# Reading a nanobody's interface with a sand fly protein

The starting design is a 115-residue nanobody set against the MD-2-related lipid-recognition domain-containing protein of Lutzomyia longipalpis.

Target sequence: MVRATGIPAQTPPPQMLTYVNITGCAGTACTINEGSTESVEVAFTSAGNYPRLYVNGTATVAGVQLAPQQISTCDSSVTGTNRCPIVPGRVVLSTSRSDLSIVRGTYTATIQLRIGSNTAVTPILFCSQATLTITVN

Starting nanobody: QVQLQESGGGLVQAGGSLRLSCAASGSISNAFKMTWYRQAPGKQREWVATMFIFGILRYASSVEGRFTLSRDNAKNTVYLQMNSLKPEDTAVYYCNLVGFLKEYWGQGTQVTVSS

Co-folded model of the target and the binder:
């Protein structure tokens, strides 16, 4: 579970995610094994009603920024609770990706998640950023 | 939302060449991995080749030396150059993109290698 740093200057400031869980991570130390399905789970508390929210994800791995991705809380590939539509209360979202284990090594990754009510994610409603040490076996 | 479209398939005689393209509607310049799979009728899908971040390339032993991955970041396209084609290369070829949050699949392109 990781906690946001590097929050952009905005008024009002974004809320931090309650948690971010990534398969194989204990805090910021992560292990990825051959053949595993890797999932990212996030949680936050919504104060409002939304037909959907948009989640922007970016990551830098060993100094190389991965292509940014956006998902909607209503995408068929997203699972969780209170996600489509969202009502006041706790939201849990999860996505997964297959088999990240082909290249062995130890990597430093910085991940950033930003959530908002439009595709531009402006304003940012919720966010998290963390630096992880990832060991791929 | 990224969409993937394969193209470049067709009918070719054994020993010939084809270049498959996987065009993305969004940036692919640093996707975590881009993979080609193939599936012949009645068979399980088979891994063919993967382009990883940092330019790392991996190939199935059945195609190594004959197939080559490359990409054009300006066109958001990954290519699979297939040389010395054999009848057993006949299949529908699919591209797959894996990113930080989710993965995507194309609809496939048919490759048919006649003897």

All three binding loops take part. CDR1 lies along the target loop from Val64 to Ala67, CDR2 meets hydrophobic target residues including Val61 and Val103, and CDR3 lies against the target's strands. Numbering is sequential along each chain, rather than by an antibody scheme.

Every structure and outcome here comes from computation, with nothing measured. Each candidate alters the binder and is compared with the working design, the best so far.

## Contacts across the three loops

Does Lys102 to Pro in CDR3 bring a predicted gain, loss or no change?

Result: A large loss. The lysine hydrogen-bonds to target Gln69 through its backbone, rests on Ile71, pairs with Asp75 and bonds to Ser77. With proline, no reliable pose emerges, possibly because its ring restricts the backbone and leaves no amide hydrogen to donate.

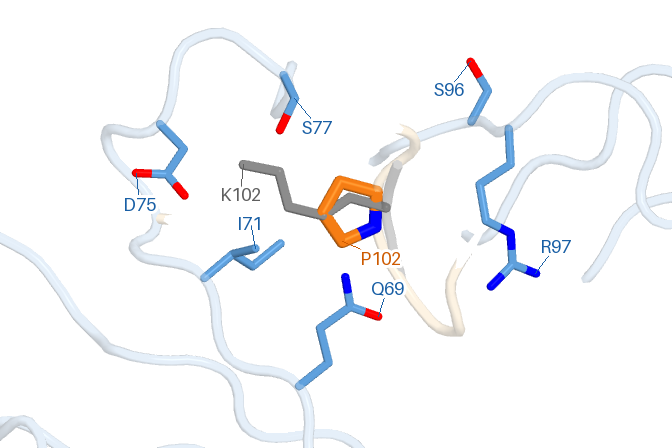
Lys102 to Pro near target Gln69, Ile71 and Asp75, with the old side chain gray, the new one orange and target residues blue. Dashes in these pictures mark polar contacts in a single prediction; the description keeps to bonds found in a majority of the models.

What do Ala31 to Leu and Phe32 to Ile, together in CDR1, do to predicted binding?

Result: It stays about the same. Like alanine, Leu31 only grazes target Ala67. Ile32 keeps phenylalanine's contact with target Leu100 and adds Leu66, without a net benefit. Neither change is kept.

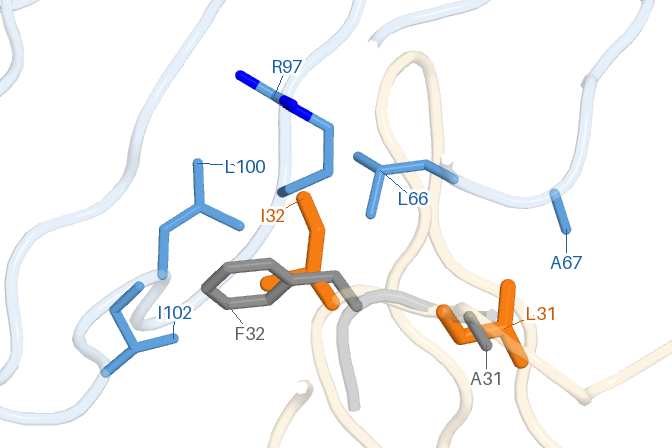
Ala31 to Leu and Phe32 to Ile near target Leu66, Ala67 and Leu100.

Does predicted binding rise after Ile56 to Gly in CDR2?

Result: No, it falls. Isoleucine rests against target Val103, whereas glycine makes no lasting contact. Some side chain seems necessary to cover that valine.

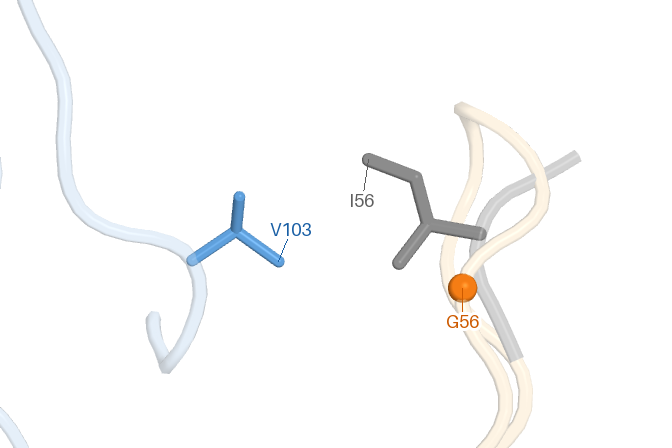
Ile56 to Gly beside target Val103.

Is Phe100 to Thr in CDR3 predicted to be better, worse or a tie?

Result: Far worse. The ring sits against target Gly57, Thr58, Ala59, Ile111 and Leu113. Threonine is probably too small and polar to cover this patch, and the model finds no convincing placement for the binder.

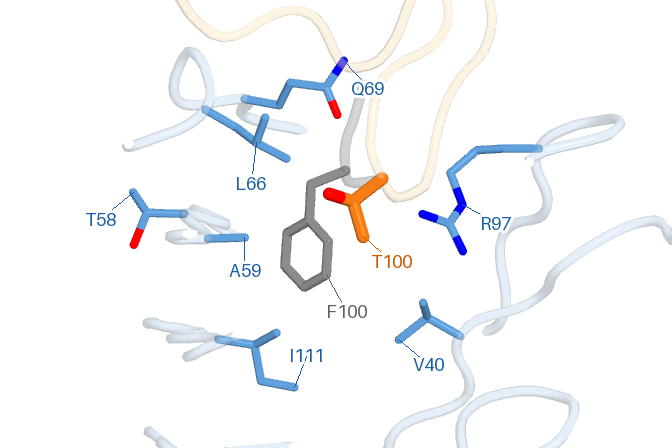
Phe100 to Thr, laid onto the earlier design's pose, near target Thr58, Ala59 and Ile111.

Is a gain, loss or no change expected from Phe52 to Val in CDR2?

Result: Essentially no change. Packing against target Ile102 gives way to a glancing touch on Ser101. Binder Arg58 gains a salt bridge to target Glu34, which may compensate. Phe52 stays.

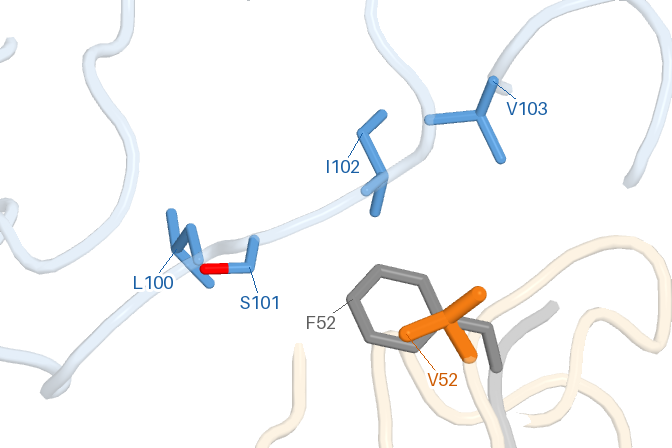
Phe52 to Val near target Ser101 and Ile102.

## CDR1 and the start of CDR3

How does Ala31 to Tyr in CDR1 affect predicted binding?

Result: It becomes stronger, and Tyr31 joins the working design. Alanine only skims target Leu66 and Ala67, while tyrosine settles against Ala67, perhaps offering a broad face that alanine and leucine lack. Binder Lys102 also trades its salt bridge to target Asp75 for a hydrogen bond to the Gln70 backbone.

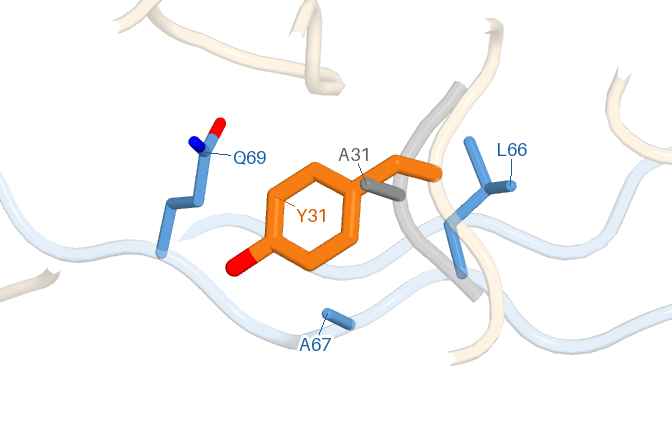
Ala31 to Tyr near target Leu66 and Ala67.

Does modelled binding rise with Val98 to Pro in CDR3?

Result: No, it falls, and the change is set aside. Valine now only brushes target Ser98 and Leu100, and proline brushes Arg97. The cost may be indirect: despite some new packing elsewhere, binder Phe54 loses target Tyr107, binder Phe100 loses target Thr58, and the Gln70 bond disappears.

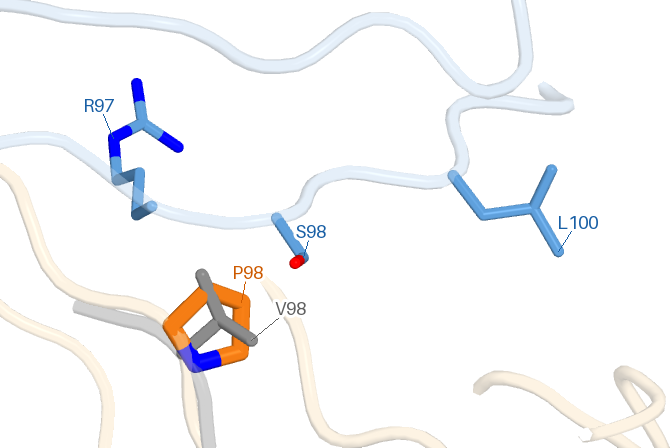
Val98 to Pro near target Arg97, Ser98 and Leu100.

Is Phe32 to Leu in CDR1, paired with Val98 to Pro, predicted to be better, worse or a tie?

Result: Better, and both changes are kept. Leu32 retains target Leu66 and Leu100 and also reaches Ile102, while Pro98 stays in light contact. Binder Lys33 gains hydrogen bonds to target Ser101. Since proline alone does harm, the benefit probably comes from leucine's fit in this hydrophobic cluster or from the pairing.

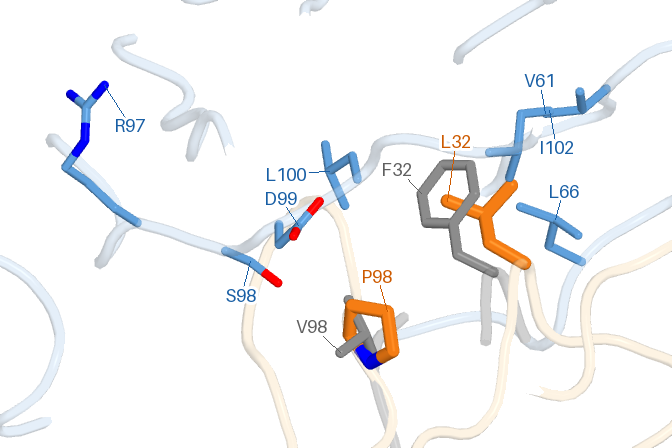
Phe32 to Leu and Val98 to Pro near target Leu66, Leu100 and Ile102.

## CDR2 and the middle of CDR3

Does Ile56 to Thr in CDR2 give a computed gain, loss or no change?

Result: A gain, so Thr56 is carried forward. Threonine is branched like isoleucine and still meets target Val103, which glycine cannot do. The contacts do not explain the improvement, since neighboring binder Ile53 actually loses packing.

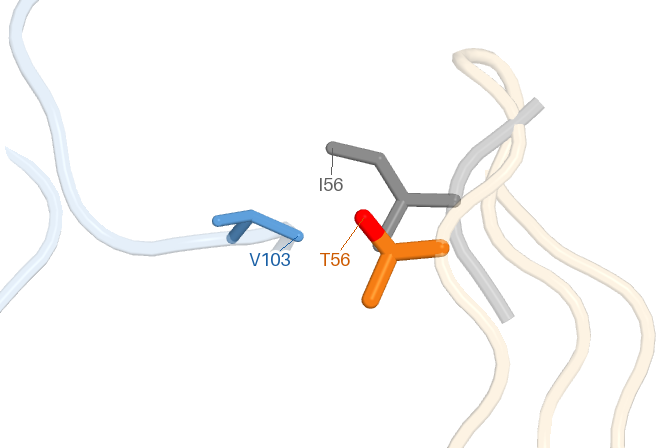
Ile56 to Thr beside target Val103.

What consequence does Phe100 to His in CDR3 have for predicted binding?

Result: It becomes weaker. Histidine keeps target Gly57, Thr58 and Ala59 and adds hydrogen bonds, but loses the Val40, Ile111 and Leu113 contacts that phenylalanine now makes. Polar bonds apparently cannot replace that hydrophobic packing.

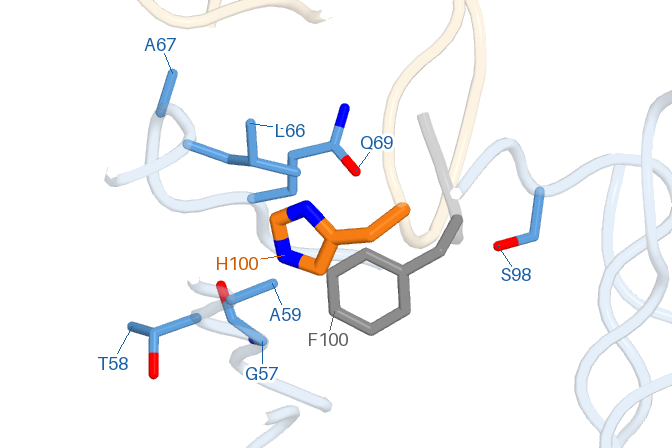
Phe100 to His near target Gly57, Thr58 and Ala59.

Is binding expected to rise after Arg58 to Tyr in CDR2?

Result: No, it falls sharply. Arginine forms a salt bridge with target Glu34 in the working design, while uncharged tyrosine finds no stable partner. Binder Phe100 also loses target Thr58 and Ala59, suggesting that the charge pair helps seat the whole binder.

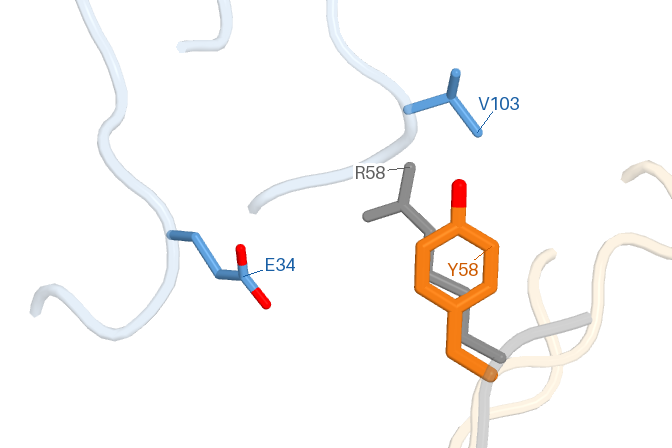
Arg58 to Tyr near target Glu34 and Val103.

## Polar and hydrophobic contacts in the three loops

Are Asn30 to Ser in CDR1 and Phe52 to Ser in CDR2 together predicted to be better, worse or a tie?

Result: Far worse. Ser30 holds on to target Ala67 but loses asparagine's bond to the Gln65 backbone and its contact with Leu66. Ser52 scarcely reaches target Val103, where phenylalanine covers both Ile102 and Val103. Either change could be responsible.

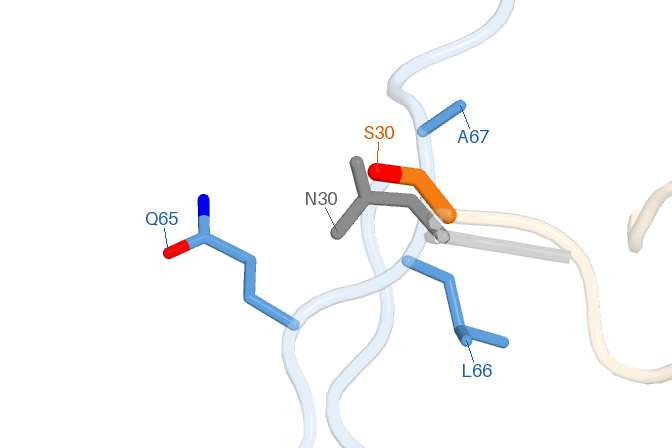
Asn30 to Ser near target Gln65, Leu66 and Ala67.

Does Phe100 to Met in CDR3 bring a modelled gain, loss or no change?

Result: A loss. Methionine keeps target Gly57, Thr58 and Ile111 but gives up Val40, Ala59 and Leu113. Taken with threonine and histidine, this suggests that the site needs both breadth and hydrophobicity.

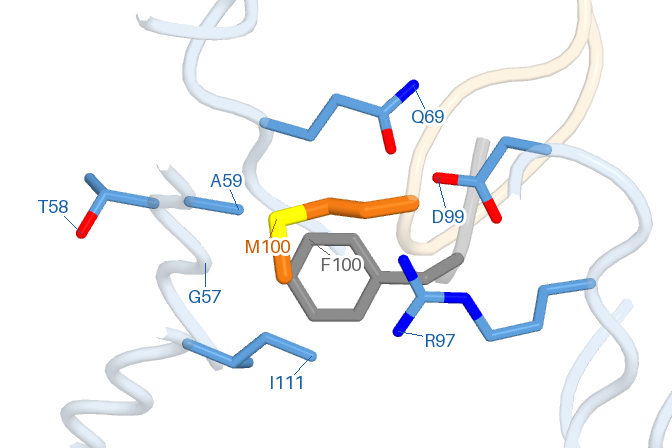
Phe100 to Met near target Gly57, Thr58, Ala59 and Ile111.

How is binding expected to respond to Tyr31 to Met in CDR1 with Phe54 to Arg in CDR2?

Result: It becomes weaker. Met31 gives up target Ala67 and only grazes Leu66. Arg54 brushes target Ala62, where phenylalanine lies against both Ala62 and Val64. A charge seems ill suited to that nonpolar surface, though the two effects cannot be separated.

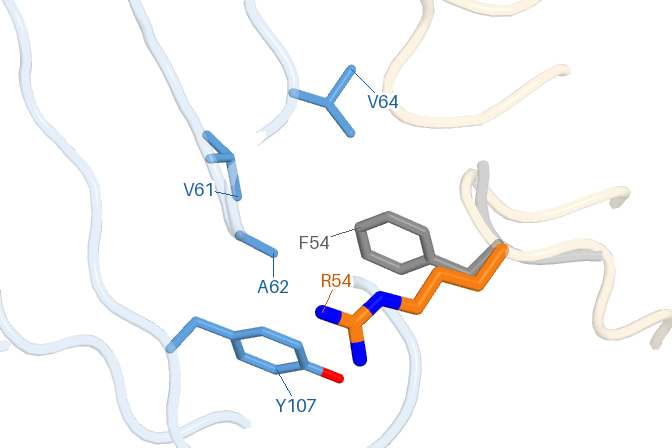
Phe54 to Arg near target Ala62 and Val64.

Does predicted binding rise after Pro98 to Leu and Lys102 to Asn in CDR3?

Result: No, it falls sharply. Leu98 turns a light touch on target Leu100 into packing. Asn102 keeps target Gln69 and Ile71 but loses lysine's bond to the Gln70 backbone. Binder Gly99 also loses its bond to target Ser98, so the loop may shift, but neither change can be singled out.

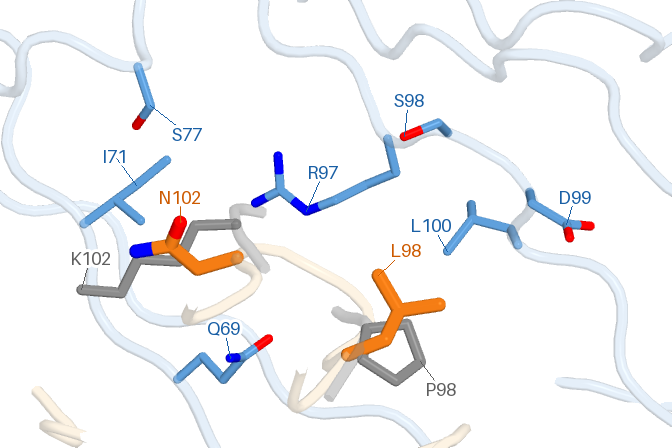
Pro98 to Leu and Lys102 to Asn near target Gln69, Ile71 and Leu100.

Is Phe52 to Asn in CDR2 predicted to be better, worse or a tie?

Result: Far worse. Asparagine keeps target Ile102 but loses Val103, and binder Phe54 slips off target Val64. Since valine is tolerated here in an earlier design, polarity may matter more than size.

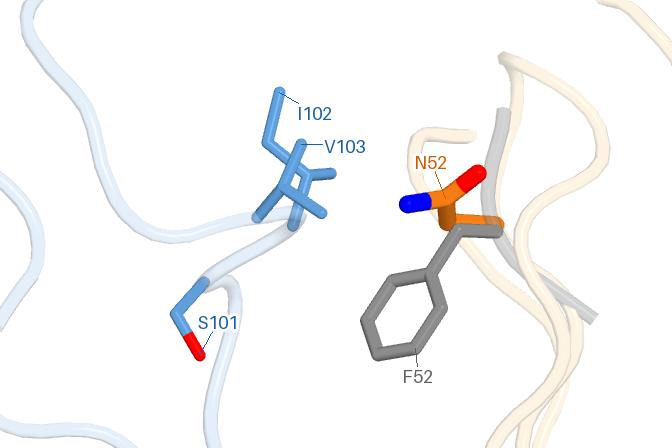
Phe52 to Asn near target Ile102 and Val103.

## The whole interface

The best design overall carries Ala31 to Tyr, Phe32 to Leu, Ile56 to Thr and Val98 to Pro. It is predicted to bind far better than the start, with a confidently modelled interface.

Final nanobody: QVQLQESGGGLVQAGGSLRLSCAASGSISNYLKMTWYRQAPGKQREWVATMFIFGTLRYASSVEGRFTLSRDNAKNTVYLQMNSLKPEDTAVYYCNLPGFLKEYWGQGTQVTVSS

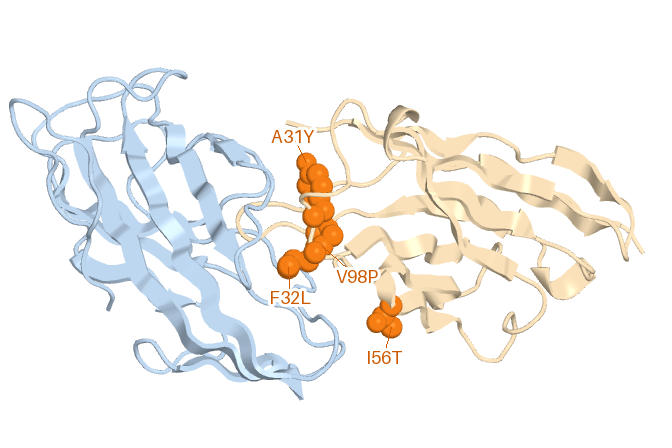
The final complex, with the target pale blue, the binder pale orange and side chains that differ from the start as orange spheres.

In CDR3, the predictions favor a broad hydrophobic ring at binder position 100, against target Gly57 to Ala59, Ile111 and Leu113. They also favor keeping Lys102 and the loop's backbone bonds to target Gln69.

In CDR1, they favor Tyr31 on target Ala67 and Leu32 among target Leu66, Leu100 and Ile102, with binder Pro98 supported only alongside Leu32. In CDR2, they favor a nonpolar residue at 52, threonine at 56 against target Val103, and a positive charge at 58 facing target Glu34. Binder Asn30 and Phe54 look worth keeping, though neither is tested alone.

The predictions argue against proline at binder position 102, smaller or more polar residues at 100, polar residues at 52, glycine at 56 and losing the charge at 58.